Editing an antibody Fv against acyl carrier protein

The target was acyl carrier protein, with the sequence: MFNKVVEIIIEQLGVEDKEITMETSLMKDLEADSLDAVEIIMALEDEFGIEIPDTEAENFKSIGDIVKYIEANK

The starting Fv, numbered sequentially along each of VH and VL, was: VH: QVQLQQSGTELMRPGASVKISCKAFGYTSTRHTINWMKQRPGQGLDWIGYIDLGNGDTTNNRKFKGKATLTVDRSSSTAYMELSSLTSEDSAVYYCARGFGKFSYFLYWGQGTLVTVSA VL: DIVLTQSPTYLAVSLGQRATISCRASESVYYLDNYLLHWYQQKPGQPPKLLIYRASRLQSGIPARFSGSGSRTDFTLTINPVETDDVATYYCQQSTQTPYTFGSGTKLEIK

The two are predicted to dock like this:
């Protein structure tokens, strides 16, 4: 799960040379802006076939939060 | 896999109406829109409008007001565009494409539907 | 409405060289620290294919020889090096405001 989520994020952001962990922050560590975040969420929804409501997405602080949500809703 | 499949070629007479479809396969969301574009032979693209898959609201290019009507059947994930009072000016390929909110760019396109209006 | 003016209308480039396509917007396409100006390739009988989004972001699966740049109203699509598969028509598109609009197109040929 984690590796697939990271693969999608790397593709969307073009950050191939960065080390990414469960604690990595999209905004702080990967410098994603709000449009980047929307695009990543939509790519994850398309890949996993799940809905990630804006209210849930706004609470994601780390890659780990994203992985946990997808695992719980898949 | 996200995919958009459009209905087939339409051969129409002037004055008639035609309804073409765009069925979405794969994941769909309340944040998605289905956008429609017109392309006449050898010409560029005109955006007709979009319909919001979440609530059915439309935003239309006023250039096509009274010409194109957009609807959606959410249960089948199918968007429709009806073209009324057809003339030869309506002969074109029509595309649907999936968008999102106010800042849409179009990653997923239907294959196009050719509409030909004979004189 | 935001008018997108592409130049040139026709572009002939030698195989292996650089192609540069311009798109000028009648108003700024700025939104939230981004430029909502996108580039598509279209071959005959096919729908447009997304190449570049938000001025400079390369879409997944598109070769790295495609790149986009620019700001505010002046944008460029660059193909370097040009290959035979690149023979197509290229369109810019803005999504900063409705109606969304496309450029008039640039047809790329190998000379």
């Amino acid at each position: 799960m984690f590796n697939k989520v990271v693969e999608i994020i790397i593709e969307q952001l073009g950050v191939e040379d960065k080390e990414i962990t469960m604690e990595t922050s999209l905004m702080k560590d990967l410098e994603a802006d709000s449009l980047d975040a929307v695009e990543i969420i939509m790519a994850l929804e398309d890949e996993f076939g799940i809905e990630i409501p804006d209210t849930e997405a706004e609470n994601f602080k780390s890659i780990g939060d994203i992985v946990k949500y997808i695992e719980a809703n898949k | 896999q996200v995919q958009l499949q459009q209905s087939g070629t339409e051969l129409m007479r002037p004055g008639a109406s035609v309804k073409i479809s765009c069925k979405a396969f794969g994941y769909t969301s309340t944040r998605h829109t289905i956008n429609w574009m017109k392309q006449r032979p050898g010409q560029g693209l005109d955006w007709i409008g979009y319909i919001d898959l979440g609530n059915g609201d439309t935003t239309n290019n006023r250039k096509f007001k009274g010409k194109a009507t957009l609807t959606v059947d959410r249960s089948s994930s199918t968007a429709y565009m009806e073209l009324s009072s057809l003339t030869s000016e309506d002969s074109a390929v029509y595309y649907c494409a999936r968008g999102f909110g106010k800042f849409s760019y179009f990653l997923y396109w239907g294959q196009g539907t050719l509409v030909t209006v004979s004189a | 409405d935001i008018v997108l003016t592409q130049s040139p209308t026709y572009l002939a480039v030698s195989l292996g060289q650089r192609a540069t396509i311009s798109c000028r917007a009648s108003e700024s396409v700025y939104y939230l620290d981004n430029y909502l100006l996108h580039w598509y390739q279209q071959k005959p009988g096919q729908p447009p294919k997304l190449l570049i989004y938000r001025a400079s972001r390369l879409q997944s699966g598109i070769p790295a020889r495609f790149s986009g740049s620019g700001s505010r109203t002046d944008f460029t699509l660059t193909i370097n090096p040009v290959e035979t598969d690149d023979v197509a028509t290229y369109y810019c598109q803005q999504s900063t405001q409705t109606p969304y609009t496309f450029g008039s197109g640039t047809k790329l040929e190998i000379k």

All structures and binding effects described here were predicted by computer rather than measured.

The first mutant changed R to F at position 54 of VL, in CDR-L2. The predicted effect on binding was unfavorable. VL R54 had formed salt bridges with D33, D36 and E39 of the target while resting against its L35. With phenylalanine there, the complex could not be modelled reliably. An aromatic ring might suit a leucine, but it has no charge to offer the surrounding carboxylates, which probably mattered more. The starting design remained the parent sequence, the best design so far and the basis for further edits.

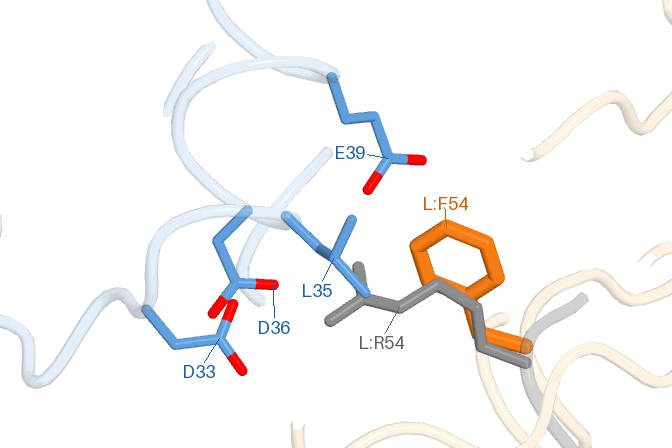
VL R to F at position 54 near target D33, L35, D36 and E39, with the old side chain in gray, the new one in orange and target residues in blue. Each close-up shows one of several predicted models, with close polar atoms joined by dashes; the text goes by what most predictions agree on, which may be fewer bonds.

The next edit was F to I at position 103 of VH, in CDR-H3. The interaction with the target was predicted to benefit. VH F103 had lain against the target's helical residues L35 and V38, and the isoleucine lay against L35 and E39. The contacts alone did not explain the gain, though a smaller, branched side chain may have fitted this nonpolar patch more easily. VH I103 entered the parent sequence.

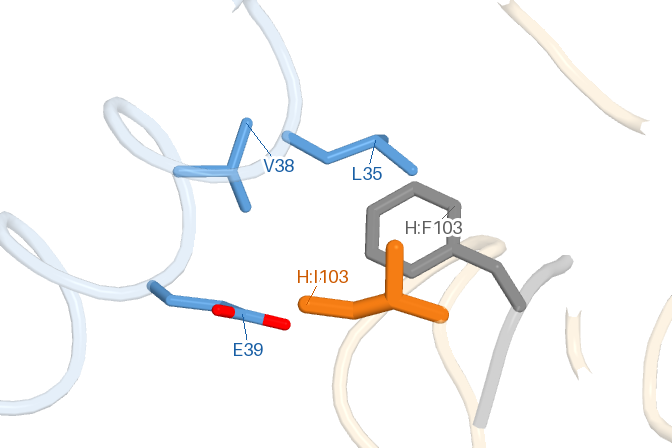
VH F to I at position 103, with target L35, V38 and E39.

Nearby in CDR-H3, Y was changed to A at position 105 of VH. Against the target, this mutant was predicted to perform far worse than the parent sequence. VH Y105 had both leaned on the target's E39 and hydrogen bonded to it, and the mutant gave no dependable binding geometry. Alanine lacks both the ring and the hydroxyl, so either loss could have contributed. The tyrosine was kept.

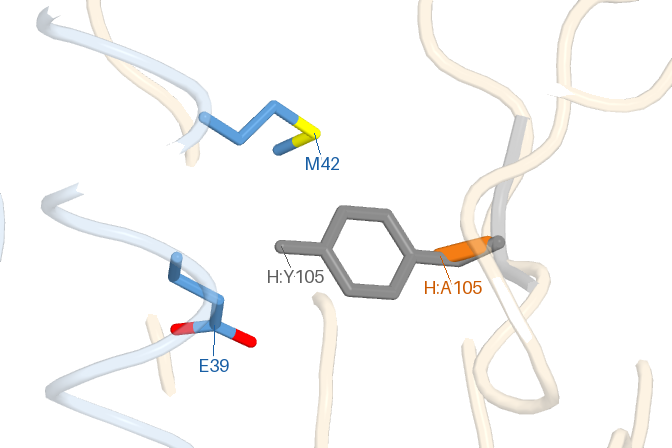
VH Y to A at position 105, overlaid on the earlier design's pose, with target E39 and M42.

Binding was then evaluated for two edits together in CDR-H3 of VH, R to K at position 98 and Y to Q at position 105. The pair greatly hurt predicted binding. In the parent sequence, VH R98 made a salt bridge with the target's D46, and VH Y105 held the target's E39. The mutant could not be placed on the target with any certainty. Lysine keeps the charge and glutamine can still hydrogen bond, but neither reproduces the shape it replaced. The loss could not be assigned to either edit, and both were discarded.

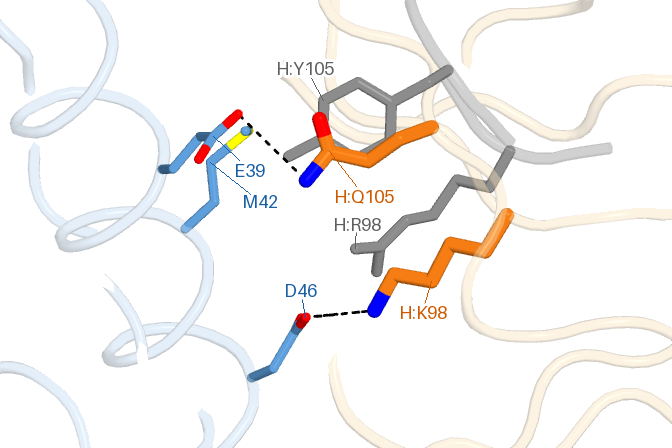
VH R to K at position 98 and Y to Q at position 105, with target E39, M42 and D46.

Another VH mutant combined D to F at position 52, in CDR-H2, with F to R at position 100, in CDR-H3. The computed effect on binding was unfavorable. VH D52 had made no persistent contact with the target, whereas VH F100 had covered the target's V38 and M42. No reliable arrangement emerged for the mutant. Placing a charge against these nonpolar side chains may have been costly even on an acidic target, although the edit at position 52 could also have been responsible. Neither was retained.

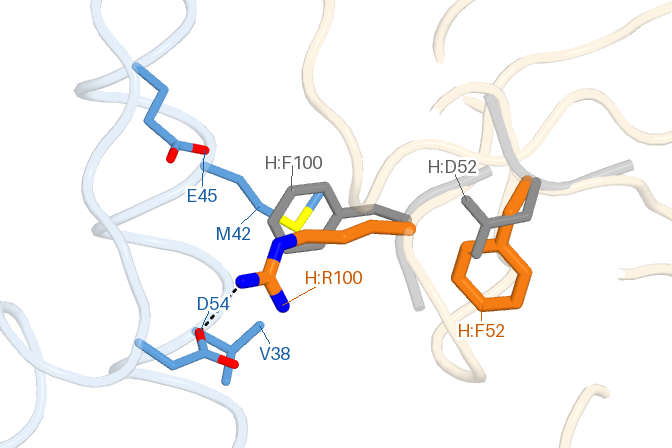
VH D to F at position 52 and F to R at position 100, with target V38, M42, E45 and D54.

Position 105 of VH was next changed from Y to F. The modelled interaction with the target suffered. The phenylalanine still lay against the target's E39, but without a hydroxyl it lost the hydrogen bond. The setback was smaller than with alanine, which suggested that the ring and the hydroxyl each contributed. The glutamine mutant, which also lacked the ring, was consistent with this reading. VH Y105 stayed in the parent sequence.

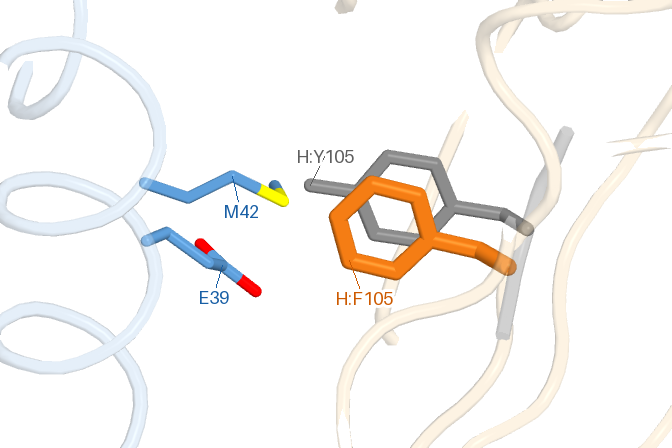
VH Y to F at position 105, with target E39 and M42.

In CDR-L2, S was changed to A at position 60 of VL. This mutant was predicted to perform on par with the parent sequence. VL S60 had touched E11, on a helix of the target, and hydrogen bonded to it. Alanine kept the contact and gave up the bond. That bond was apparently worth little, perhaps because water could satisfy the glutamate equally well. With nothing gained, the edit was not carried forward.

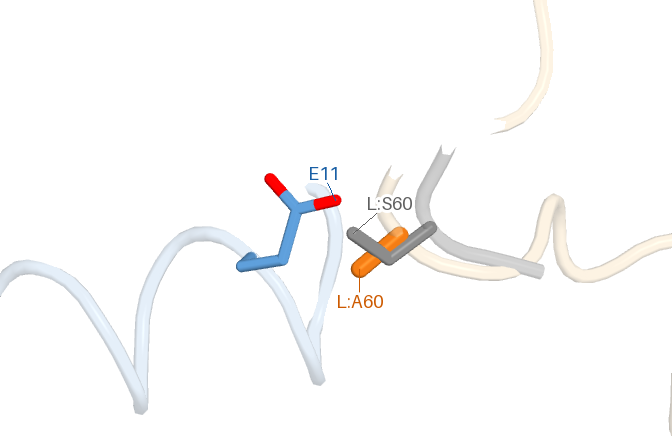
VL S to A at position 60, with target E11.

The following mutant paired Y to G at position 108 of VH, in CDR-H3, with N to Q at position 34 of VL, in CDR-L1. Together they hurt predicted binding severely. VH Y108 had only grazed the target's D46, while VL N34 had hydrogen bonded to the target's loop residue D33 and sat against L35. The mutant yielded no trustworthy model of the complex. Glycine may have loosened CDR-H3, or the longer glutamine may have mispositioned its amide, but the two effects could not be separated. The parent sequence was unchanged.

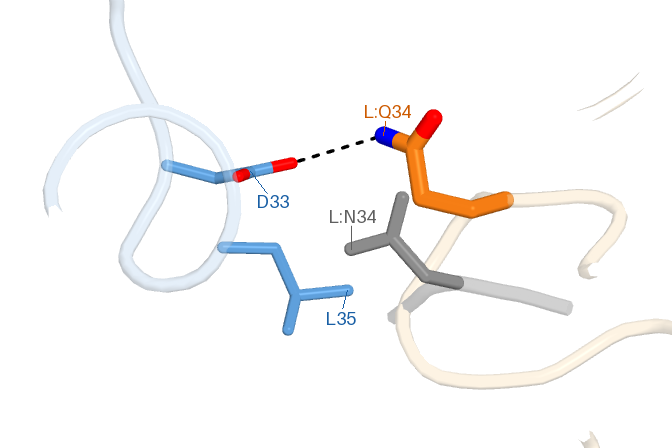
VL N to Q at position 34, with target D33 and L35.

A framework residue next to CDR-L2 was then edited, Y to R at position 53 of VL. The predicted effect on binding was strongly favorable. VL Y53 had simply rested against the target's E39. Arginine preserved that contact, added a salt bridge to E39 and reached the backbone of the target's Q12 with a hydrogen bond. The neighboring VL R54 ceased to press against E39, evidently at an acceptable cost. The gain probably came from a long, positively charged side chain that could engage both helical sites at once. VL R53 joined the parent sequence.

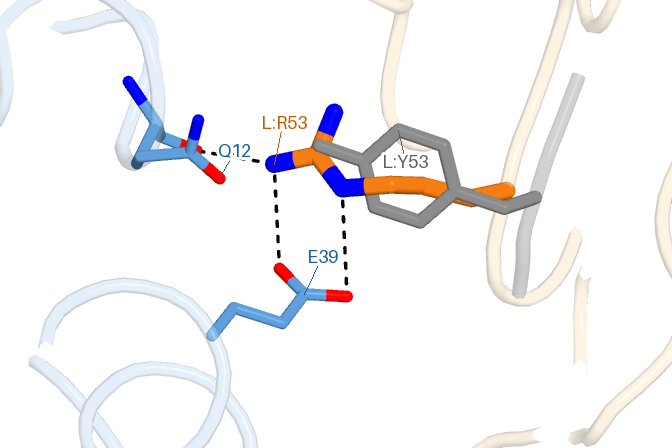
VL Y to R at position 53, with target Q12 and E39.

The next edit was R to V at position 98 of VH. The interaction with the target was predicted to suffer. The salt bridge to the target's D46 disappeared, and the short, neutral valine found no lasting contact. Elsewhere, VH V2 lost its contact with D46, VH T30 gained a hydrogen bond to the target's E51, and VL R54 settled back against the target's E39. These gains apparently did not make up for the weaker hold on D46, and VH R98 was kept.

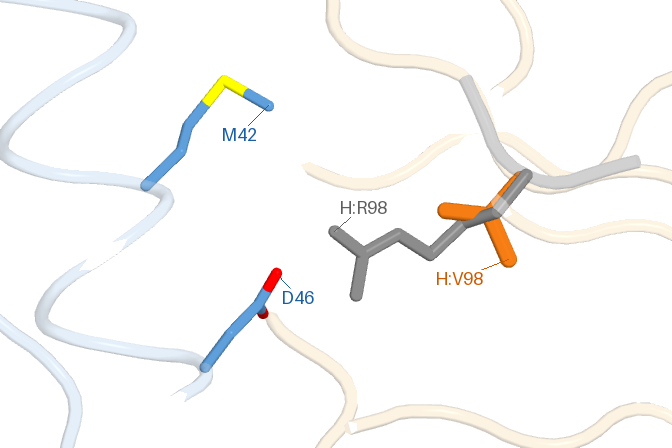
VH R to V at position 98, with target M42 and D46.

In CDR-H1, R was changed to I at position 31 of VH. Against the target, the mutant was predicted to perform much worse than the parent sequence. VH R31 had formed salt bridges with the target's E45 and D54 and a hydrogen bond to the backbone of its loop residue I52. With isoleucine, the position of the Fv on the target became uncertain. A purely nonpolar side chain was probably a poor match for this cluster of oxygen atoms. The edit was dropped.

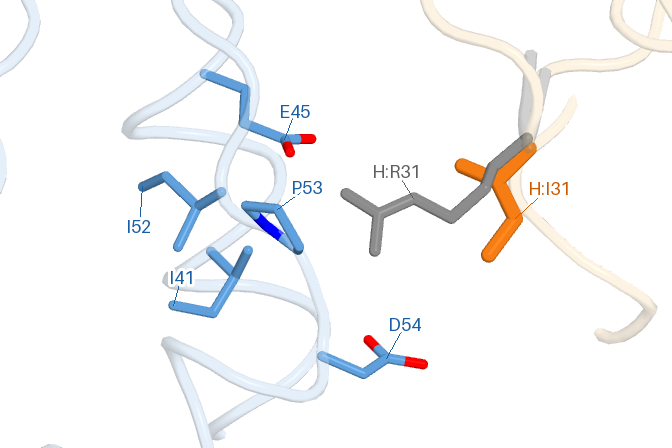
VH R to I at position 31, overlaid on the earlier design's pose, with target I41, E45, I52, P53 and D54.

Binding was evaluated for R to T at position 57 of VL, in CDR-L2. This edit hurt predicted binding. VL R57 had made salt bridges with the target's D33 and D36, whereas threonine only brushed the target's Q12. The shorter, uncharged side chain left the aspartates without this partner, which may have accounted for the loss in this mutant. The parent sequence kept its arginine.

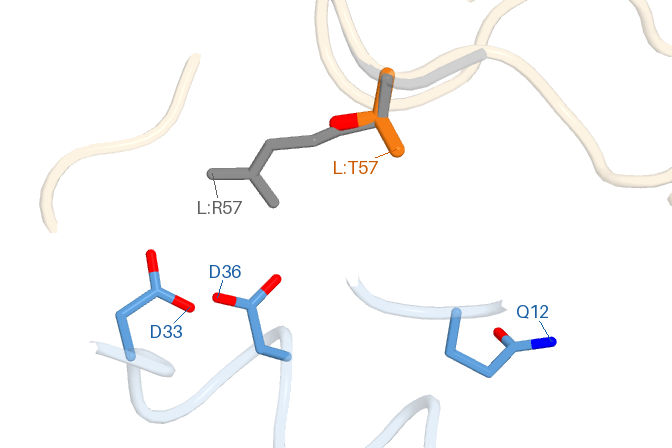
VL R to T at position 57, with target Q12, D33 and D36.

A further mutant carried I to V at position 103 of VH and R to N at position 57 of VL. The combination had essentially no effect on predicted binding. VH I103, which in the parent sequence now touched the target's L35 and V38, gave way to a valine touching only L35. VL N57 lost the salt bridges to the target's D33 and D36 and made no stable contact. The contacts did not explain why this was tolerated when threonine was not. Valine may have compensated, or asparagine may have suited the loop better, but in either case the salt bridges of VL R57 appeared dispensable in some settings. Neither edit was adopted.

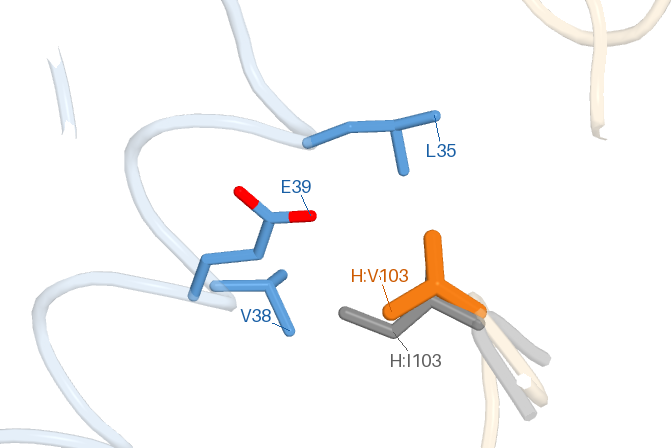
VH I to V at position 103, with target L35, V38 and E39.

Position 53 of VL was then changed from R to H. The computed interaction with the target suffered. Histidine hydrogen bonded to the target's E39, but the salt bridge, the close packing and the bond to the target's Q12 backbone were gone. Like the original tyrosine, histidine is usually uncharged and has less reach than arginine, supporting the inference that this site favored length and positive charge. VL R53 was retained.

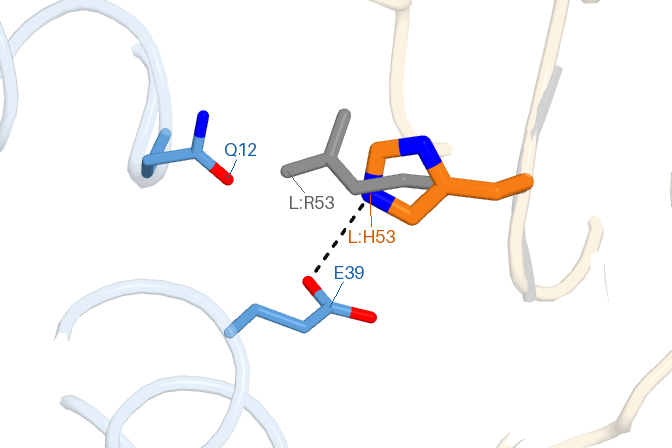
VL R to H at position 53, with target Q12 and E39.

The next mutant combined H to R at position 32 of VH, in CDR-H1, with S to Y at position 60 of VL. It was predicted to perform better against the target than the parent sequence. VH H32 had made only marginal contact with the target's D46. The arginine lay along the target's M42, hydrogen bonded to its backbone and formed salt bridges with E45 and D46. VL Y60 rested against the target's E11 without the serine's hydrogen bond, as alanine had. The new contacts made VH R32 the likelier source of the gain, but neither edit was tested alone. Both entered the parent sequence.

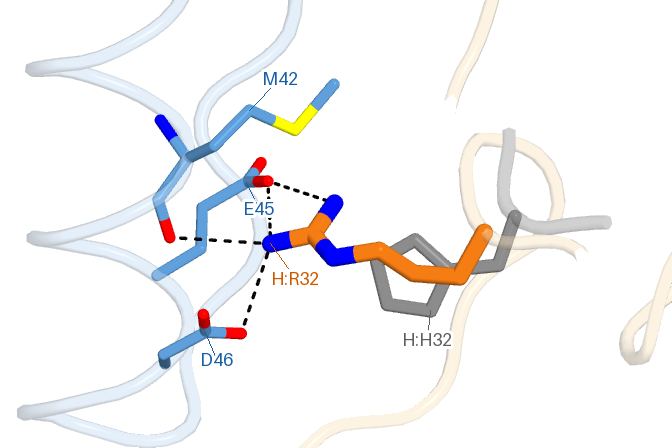
VH H to R at position 32, with target M42, E45 and D46.

Binding was also evaluated for R to Q at position 31 of VH together with L to I at position 32 of VL, in CDR-L1. The pair neither helped nor hurt predicted binding appreciably. VH Q31 lost the salt bridges to the target's E45 and D54 and the bond to its I52 backbone, keeping only faint contact with M42, E45 and D54. VL L32 had skimmed the target's S34 and L35, and isoleucine skimmed S34 alone. The contrast with isoleucine at VH position 31 might reflect glutamine's polarity, the new VH R32 also pairing with E45, or an effect of the VL edit. The parent sequence was left as it stood.

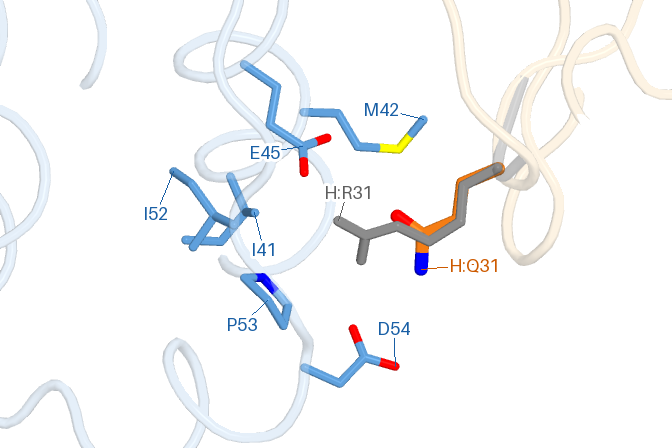
VH R to Q at position 31, with target I41, M42, E45, I52, P53 and D54.

The best design overall carried H to R at position 32 and F to I at position 103 in VH, and Y to R at position 53 and S to Y at position 60 in VL. It was predicted to bind far better than the starting Fv, with a confidently modelled interface.

Its sequence was: VH: QVQLQQSGTELMRPGASVKISCKAFGYTSTRRTINWMKQRPGQGLDWIGYIDLGNGDTTNNRKFKGKATLTVDRSSSTAYMELSSLTSEDSAVYYCARGFGKISYFLYWGQGTLVTVSA VL: DIVLTQSPTYLAVSLGQRATISCRASESVYYLDNYLLHWYQQKPGQPPKLLIRRASRLQYGIPARFSGSGSRTDFTLTINPVETDDVATYYCQQSTQTPYTFGSGTKLEIK

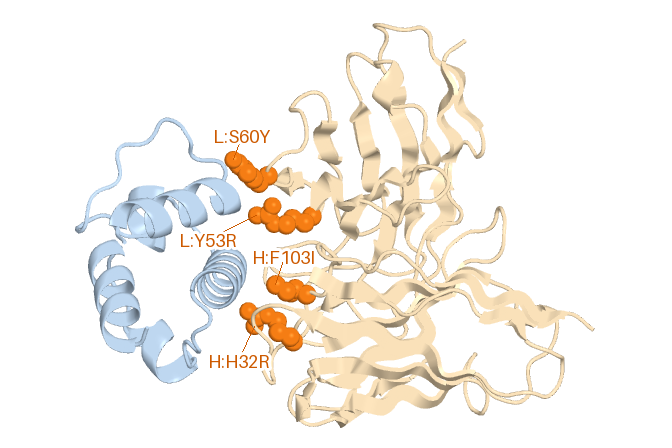
The whole final complex, with the target in pale blue, the Fv in pale orange and the side chains that differ from the start as orange spheres.

Taken together, the predictions favored a binder that met the target's acidic residues with long, positively charged side chains. Arginine was preferred at VL 53 for target E39 and the Q12 backbone, at VL 54 for target D33, D36 and E39, and at VH 98 for target D46. Arginine at VH 32, facing target E45 and D46, belonged to a favorable pair of edits. Arginine also served at VH 31 and VL 57, although neutral amides were tolerated there alongside other edits. At VH 105, target E39 favored tyrosine, with both ring and hydroxyl.

The nonpolar patch of target L35, V38 and M42 was best served, among the mutants tried, by isoleucine at VH 103 and phenylalanine at VH 100. VL N34 and VH Y27 supplied further contacts, while VL 60 did not need a hydrogen bond. The predictions argued against replacing the interface arginines with nonpolar residues, trimming VH Y105 and, less certainly, placing a charge over the nonpolar patch.